# Substitution by substitution: a nanobody against a Rap1a domain protein

The target is a Rap1a immunity protein domain-containing protein from Paracoccaceae, and the sequence used here may be just one domain of it. The site in question is mostly helical, with a mix of hydrophobic and charged side chains.

Target sequence: MKIRFLAPAALALGLSATLPAHADLVIQGRAAQALQCSALLYMVSDELYSAGYISKGDLDWAQSAAVVMLDHVPGTDEQKAQAMVQRFQKIFATRSLPDLMKEFDKTAPWCKKNFL

The binder is a nanobody (VHH) of 126 residues, whose variable loops are called CDR1, CDR2 and CDR3.

Starting sequence: EVQLVESGGGVVQPGGSLRLSCAASGFTISDNIMYWYRQAAGIERELIASIVPTGKTIYVKSVKGRFTISRDNSENTMYLQMNSLRAEDTGLYYCAKEKGDGSGFRSKFDQDLLYWGQGTLVTVSS

Modelled complex:
Amino acid sequence: MKIRFLAPAALALGLSATLPAHADLVIQGRAAQALQCSALLYMVSDELYSAGYISKGDLDWAQSAAVVMLDHVPGTDEQKAQAMVQRFQKIFATRSLPDLMKEFDKTAPWCKKNFL
Amino acid sequence: EVQLVESGGGVVQPGGSLRLSCAASGFTISDNIMYWYRQAAGIERELIASIVPTGKTIYVKSVKGRFTISRDNSENTMYLQMNSLRAEDTGLYYCAKEKGDGSGFRSKFDQDLLYWGQGTLVTVSS
Repeated sequence: MKIRFLAPAALALGLSATLPAHADLVIQGRAAQALQCSALLYMVSDELYSAGYISKGDLDWAQSAAVVMLDHVPGTDEQKAQAMVQRFQKIFATRSLPDLMKEFDKTAPWCKKNFL
Repeated sequence: EVQLVESGGGVVQPGGSLRLSCAASGFTISDNIMYWYRQAAGIERELIASIVPTGKTIYVKSVKGRFTISRDNSENTMYLQMNSLRAEDTGLYYCAKEKGDGSGFRSKFDQDLLYWGQGTLVTVSS
């Protein structure tokens, strides 16, 4: 299972701009922490690759590691992908890229220890 | 004090198999994210696989489904089983471990922050 930023593809499909009001997955506690860790690693590695700081192989590894963290999130692969899209949308709405990088640097050791 | 020693390289035909070993000393392999890299002539080392402390494995697309990483914690040794080998798999294969306590992901993104073995050569040719 590979999770990508879906904003362009989701906009093309017309489904990602709005989520059903009562169909959102409720993810709390340790699962929510794993989801946040996964989303941060995925988003940060994508930005580093786009900026030319890491290779395609490094990106592939980081995105696969983010998926391993999702083993702590309940649900089917499709439900986990939906949860990641929702988390990406929330992060995009609330954080600049520099703030995201700072948050990742501070939380990465804890994320690695707990979910890898 | 940290040492990584690769072995098991050789010459094989396309479609063949090899099993590489990475014997580790000076640290506990199961406490660390361990990596396999390879380097073809004239290009930079590339990450191909890793195994994390929980035992879960991570592969890049070019080797997924063909290579299997594993470890034997009692022998402090990591392995790479390589099946369905192709000419483009030819190269020097290295195992690697993060320097320091390995607490972040930055050492994965900066190869100067890794300990390396000497490498073992894999040649895939007909």

All structures and binding effects here are computed estimates that only experiments could confirm. Each variant is made from and compared with the parent, meaning the best design so far. The first parent has no reliably predicted position on the target.

## Ser50 to Lys, Arg106 to Gln

With these substitutions on the binder, predicted affinity decreases relative to the parent. They add a positive charge to CDR2 and remove one from CDR3. Neither design docks convincingly, so contacts cannot explain the drop, and the starting design remains the parent.

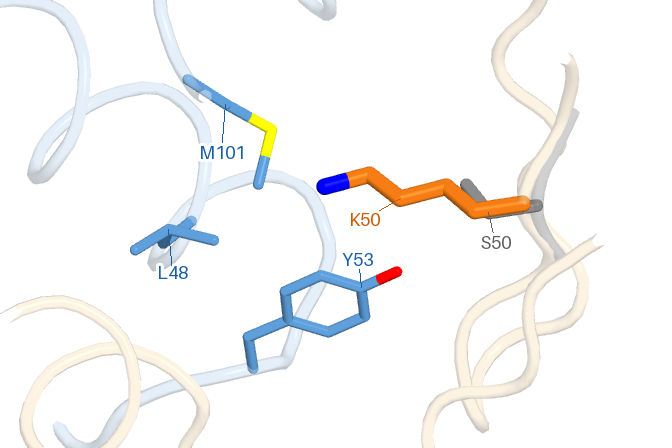
Ser50 to Lys, with the old side chain in gray, the new one in orange, and target Leu48, Tyr53 and Met101 in blue. Throughout, dashed lines are the polar contacts of just the one model drawn; only those that persist from model to model count as bonds in the text.

## Thr57 to Val, Glu98 to Gln, Ser103 to Asn, Phe105 to Trp

This variant's computed affinity is lower than the parent's. CDR2 loses a hydroxyl, while CDR3 loses a negative charge and gains bulk. The binding position stays uncertain, leaving the cause open.

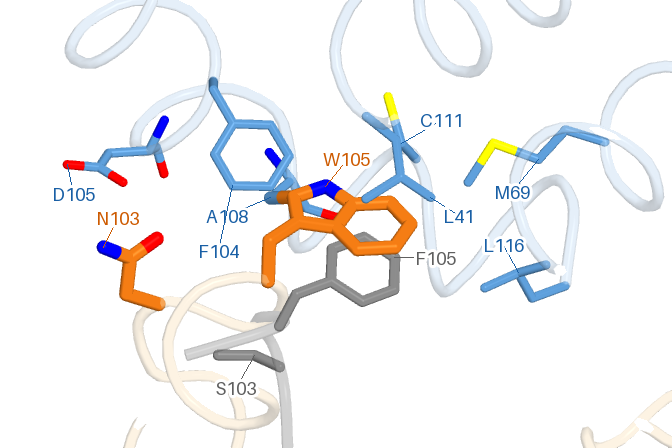
Phe105 to Trp and Ser103 to Asn, with target residues including Leu41, Met69 and Phe104.

## Ile33 to Leu, Thr54 to Phe, Ile58 to Arg, Glu98 to Tyr

The prediction flags this set as a possible affinity loss. It adds two aromatic rings and makes the binder more positive, but no dependable interface emerges.

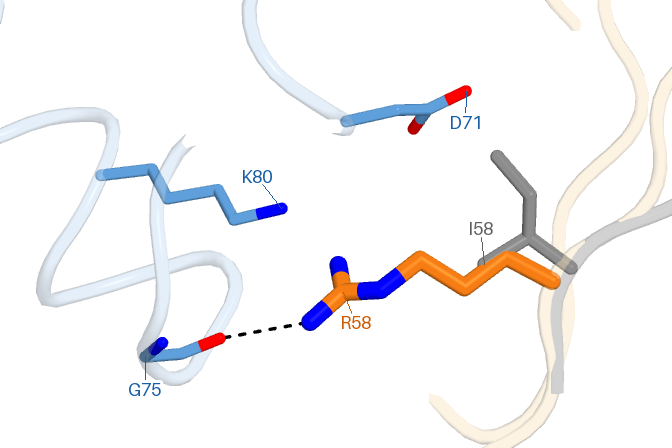
Ile58 to Arg, with target Asp71, Gly75 and Lys80.

## Lys56 to Ile, Ile58 to Asn, Phe105 to Met

For this variant, the expected strength of binding shrinks. CDR2 becomes hydrophobic at position 56 and polar at 58, and CDR3 trades a rigid ring for a flexible chain. There are no trustworthy contacts to show which change matters.

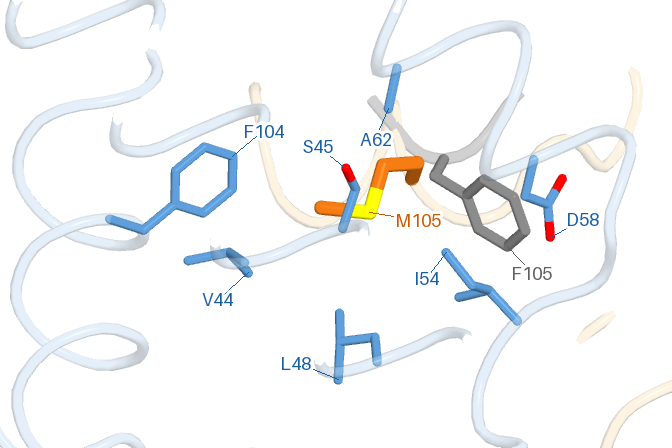
Phe105 to Met, with target residues including Leu48, Ile54 and Phe104.

## Ser50 to Lys, Arg106 to Lys

This pair is a predicted loss for binding, again without a settled position. Binder Lys50 has now fared worse both with and without a charge at 106. That casts suspicion on it, although both variants also give up the arginine.

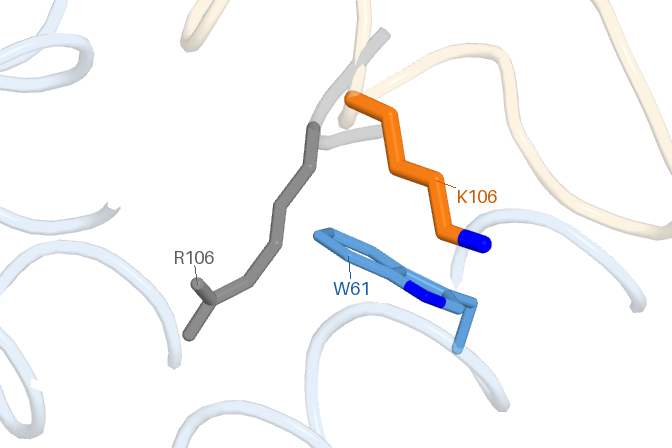
Arg106 to Lys, with target Trp61.

## Tyr35 to Asn, Ile58 to Leu, Glu98 to Arg, Phe105 to His

For this variant, modelled affinity declines. Two large aromatic side chains become smaller and more polar, and the charge at binder position 98 reverses. The complex is too uncertain to interpret.

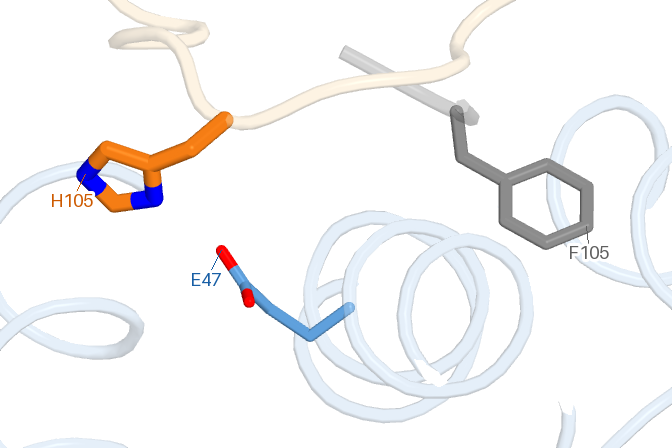
Phe105 to His, with target Glu47.

## Lys56 to Ile, Glu98 to Trp, Phe105 to Gln, Lys108 to Val

Predicted affinity decreases relative to the parent. Three charged binder residues turn hydrophobic while the phenylalanine turns polar, and the nanobody still finds no clear place on the target.

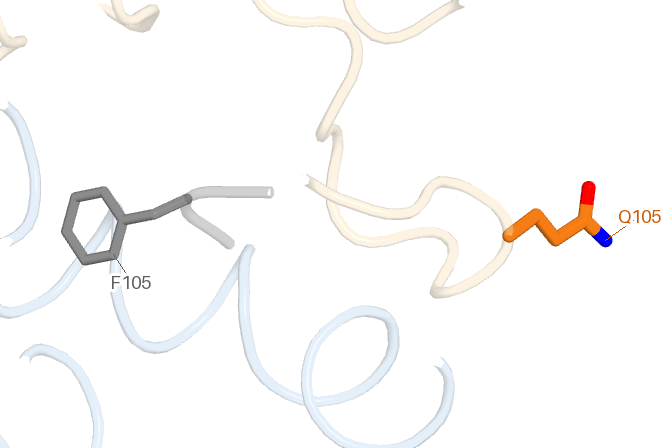
Phe105 to Gln, with no target residue near enough to draw.

## Gly102 to Lys, Ser103 to Arg, Gly104 to Asn

Computed affinity is similar to the parent's. This variant can be placed on the target, but its new residues only graze it: binder Lys102 at target Pro109 and Lys112, binder Arg103 at target Ala108 and Pro109, and binder Asn104 at target Lys112. Positive side chains may gain little beside a lysine. The substitutions are not kept.

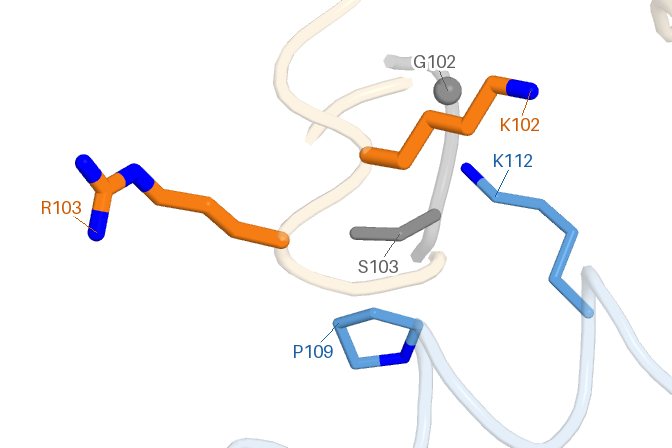
Ser103 to Arg and Gly102 to Lys, with target Pro109 and Lys112.

## Tyr35 to Asp, Ser50 to Lys, Phe105 to Met, Arg106 to Leu

The calculation points to a possible affinity loss. No reliable complex accounts for it, though binder Lys50 and Met105 have each appeared in a poorer variant before. A result for the group does not condemn every member.

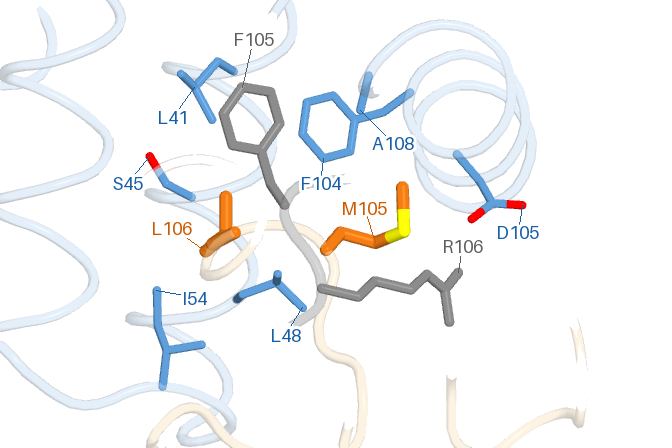
Phe105 to Met and Arg106 to Leu, with target residues including Leu48, Ile54 and Phe104.

## Thr54 to Pro, Phe105 to Gln

With this pair, the predicted strength of binding shrinks. Proline restricts the CDR2 backbone and glutamine removes hydrophobic surface from CDR3. Either could be costly, and there is no dependable structure to consult.

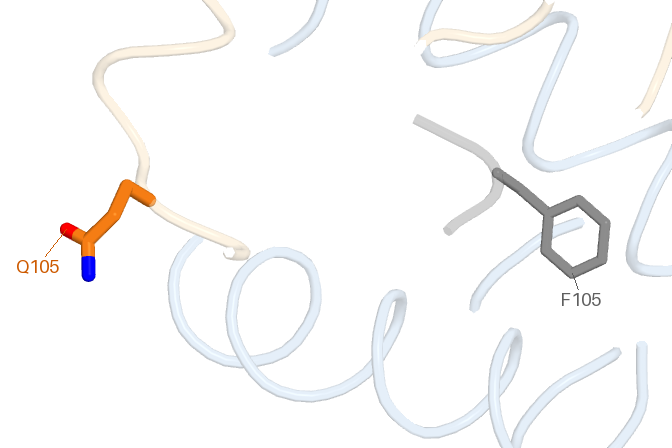
Phe105 to Gln, with no target residue within drawing distance.

## Tyr35 to Ile, Lys56 to Asn, Glu98 to Asp, Phe105 to Leu

This combination is a computed loss for binding. Binder positions 35 and 105 stay hydrophobic and 98 stays acidic, so shape and reach may matter, but no firm contacts support that idea. The starting design is still the parent.

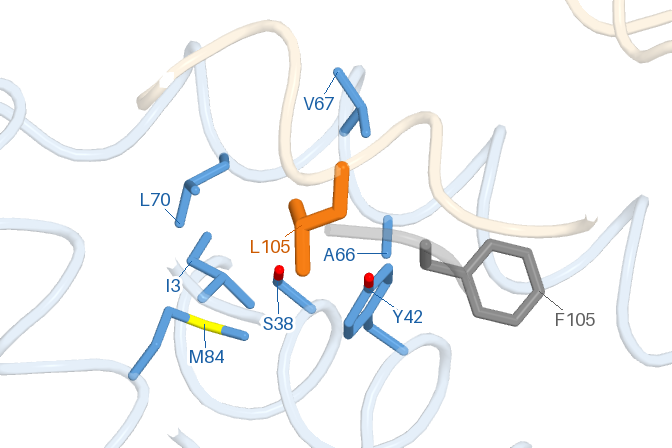
Phe105 to Leu, with target residues including Tyr42, Val67 and Leu70.

## Gly102 to Asp, Ser103 to Leu

For this variant, predicted affinity improves greatly, and it becomes the parent. The nanobody now takes a well-defined position, yet its Asp102 only brushes target Pro109 and its Leu103 makes no consistent contact.

These contacts do not explain so large a gain. The pair may favor a CDR3 shape that lets other residues engage, and an acid may suit the neighborhood of target Lys112 and Lys113 better than the basic residues tried earlier.

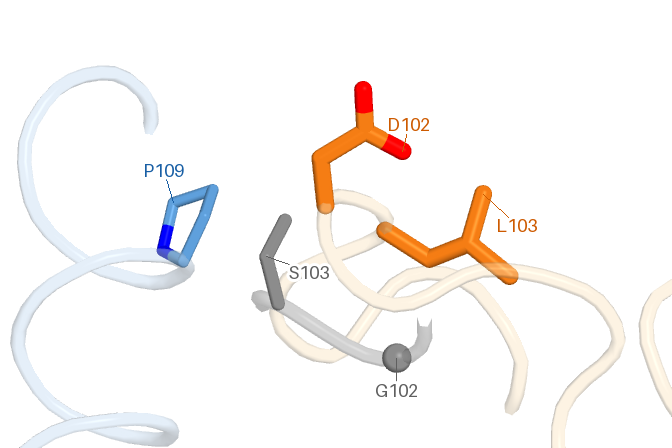
Gly102 to Asp and Ser103 to Leu, with target Pro109.

## Pro53 to Trp, Glu98 to Trp, Asp102 to His

Modelled affinity decreases sharply relative to the new parent. In the parent, binder Glu98 forms a salt bridge, a pairing of opposite charges, with target Lys112. Binder Pro53 and Asp102 lightly touch target Leu116 and Pro109, respectively.

The variant loses its defined position and is set aside. Removing two acids near target lysines is a plausible cause, as is crowding by the tryptophans.

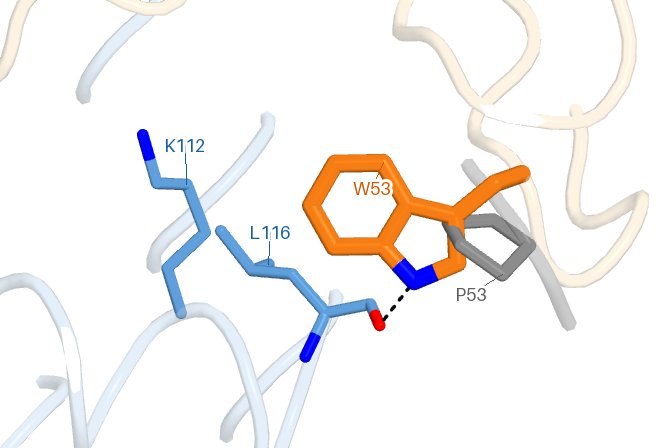
Pro53 to Trp, with target Lys112 and Leu116.

## Asp102 to Gly, Arg106 to Leu, Leu113 to Tyr

Computed affinity is higher than the parent's, and all three substitutions carry forward. Binder Arg106 had a salt bridge with target Asp105, whereas the leucine rests against target Ile54 and Trp61. Binder Gly102 trades a glancing contact with target Pro109 for a backbone hydrogen bond to target Lys112. Binder position 113 has no lasting contact before or after.

The nanobody also shifts. Its Ile33 moves from target Leu116 to Trp61, its Leu103 reaches that same ring, and its Asp101 gains a backbone hydrogen bond to target Lys112, while its Val60 leaves target Gly57 and Asp60. Burying more of the tryptophan may outweigh the lost salt bridge, though no substitution is tested alone.

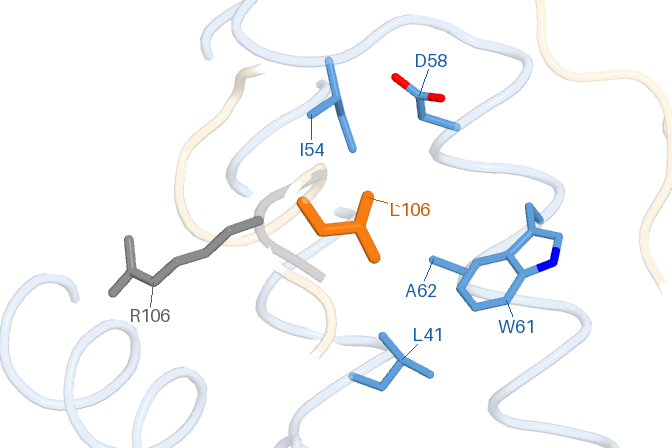
Arg106 to Leu, with target residues including Ile54 and Trp61.

## Gly102 to Asp, Lys108 to Pro, Asp112 to Glu, Tyr113 to Leu

The prediction flags a possible affinity gain, and this variant becomes the parent. The restored binder Asp102 forms a salt bridge with target Lys113, replacing glycine's backbone bond to target Lys112. Binder Pro108 lies against target Trp61, where the lysine it replaces had paired with target Asp105. Binder positions 112 and 113 make no steady contact in either design.

The nanobody shifts again. Its Val60 and Lys61 meet target Asp60, and its Glu98 regains the salt bridge with target Lys112. In exchange, its Ile33 and Leu103 leave target Trp61, and its Asp101 loses the bond to target Lys112. Acids facing lysines and a proline against an aromatic ring could both contribute.

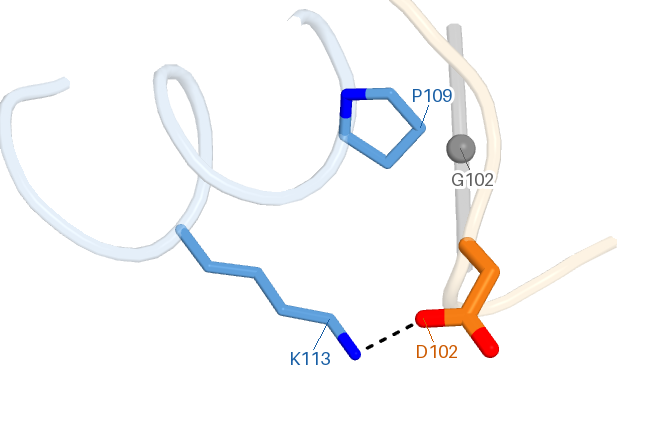
Gly102 to Asp, with target Pro109 and Lys113.

## Tyr35 to Trp, Ile58 to Leu, Gly104 to Leu, Leu106 to Val

For this variant, the expected strength of binding shrinks drastically. The parent's Tyr35 sits against target Trp61, and its Ile58 fits among target Trp61, Ser64, Ala65 and Val68. Its Gly104 makes a backbone hydrogen bond to target Lys112, and its Leu106 now contacts target Leu48 and Phe104.

The variant no longer docks reliably and is dropped. Since every replacement is hydrophobic, the loss suggests that shape, or the backbone freedom of glycine, matters too.

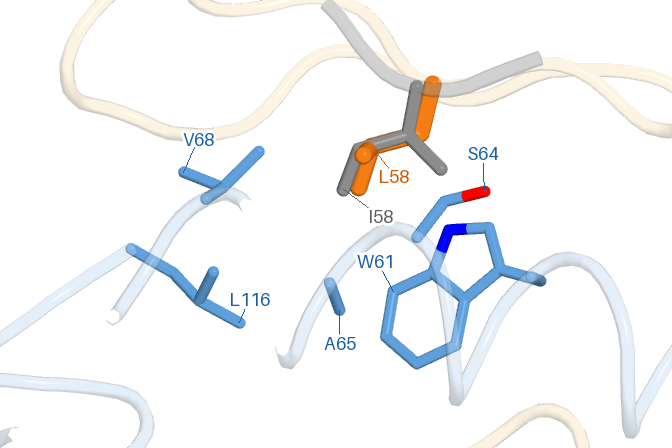
Ile58 to Leu, with target Trp61, Ser64, Ala65, Val68 and Leu116.

## Ile58 to Phe, Asp102 to Ser

This pair is a large predicted loss for binding, and the parent stays. No clear complex remains. Phenylalanine may be too bulky for isoleucine's place between target Trp61 and Val68, and serine cannot keep the salt bridge to target Lys113. An earlier parent managed with glycine at binder position 102, which hints that the lost acid is not the whole cause.

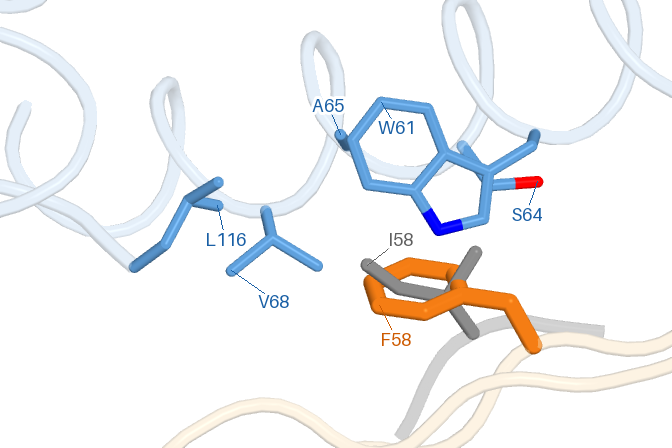
Ile58 to Phe, with target Trp61, Ser64, Ala65, Val68 and Leu116.

## Glu98 to Gln, Leu103 to Val

For this variant, modelled affinity declines steeply, so neither substitution is kept. At binder position 98, the salt bridge with target Lys112 becomes a neutral hydrogen bond. At 103, a backbone hydrogen bond to that lysine fades to a marginal contact. Binder Asp101 and Ser107 also lose their hydrogen bonds to target Lys113 and Lys112, respectively. Two modest changes appear to loosen a whole network.

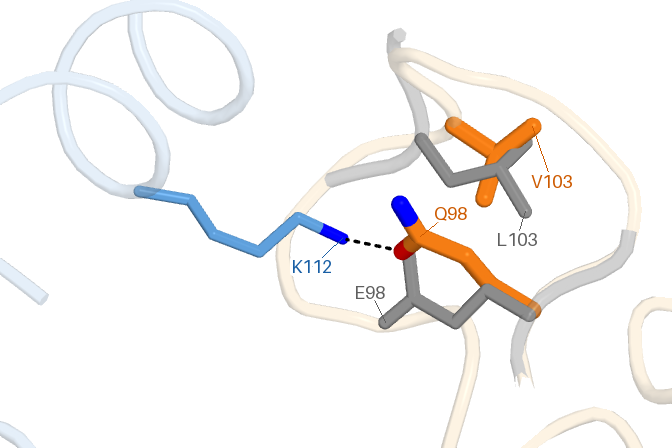
Leu103 to Val and Glu98 to Gln, with target Lys112.

## The resulting design

The best design is the parent produced by Gly102 to Asp, Lys108 to Pro, Asp112 to Glu and Tyr113 to Leu. It differs from the start only in CDR3, carrying Asp102, Leu103, Leu106, Pro108 and Glu112. Its interface is confidently modelled, and its predicted binding is far better than the starting design's.

Final sequence: EVQLVESGGGVVQPGGSLRLSCAASGFTISDNIMYWYRQAAGIERELIASIVPTGKTIYVKSVKGRFTISRDNSENTMYLQMNSLRAEDTGLYYCAKEKGDDLGFLSPFDQELLYWGQGTLVTVSS

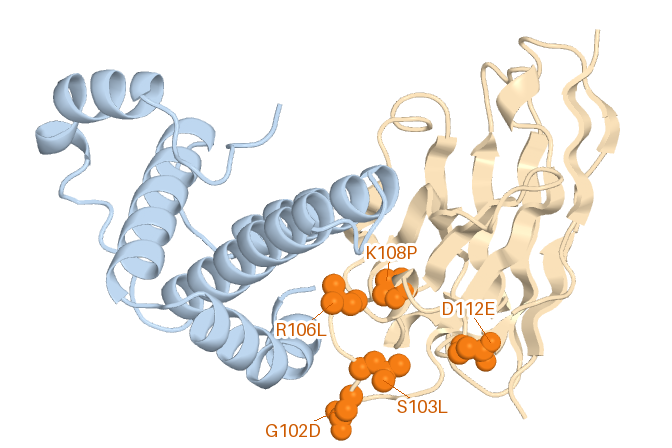
The final complex, with the target in pale blue, the binder in pale orange and side chains that differ from the start as orange spheres.

## What this target wants from a binder

The predictions favor acids facing target Lys112 and Lys113. Binder Glu98 and Asp102 supply the salt bridges, supported by backbone hydrogen bonds from binder Asp101, Leu103 and Gly104 and a hydrogen bond from Ser107. Elsewhere, binder Lys56 pairs with target Asp71.

They also favor close, mostly hydrophobic cover for target Trp61. Binder Tyr35, Leu47, Ile58, Val60, Pro108 and Phe109 surround it, and the small binder Ser50 hydrogen-bonds to it. Binder Leu106 covers target Leu48 and Phe104, while the ring of binder Phe105 nestles among target residues including Leu41, Met69, Phe104 and Leu116.

The predictions argue against lysine at binder position 50 and against replacing binder Tyr35, Ile58, Glu98 or Phe105, even with similar residues. Every variant that does so fares worse, although each carries other substitutions too, so these warnings rest on a recurring pattern rather than on isolated tests.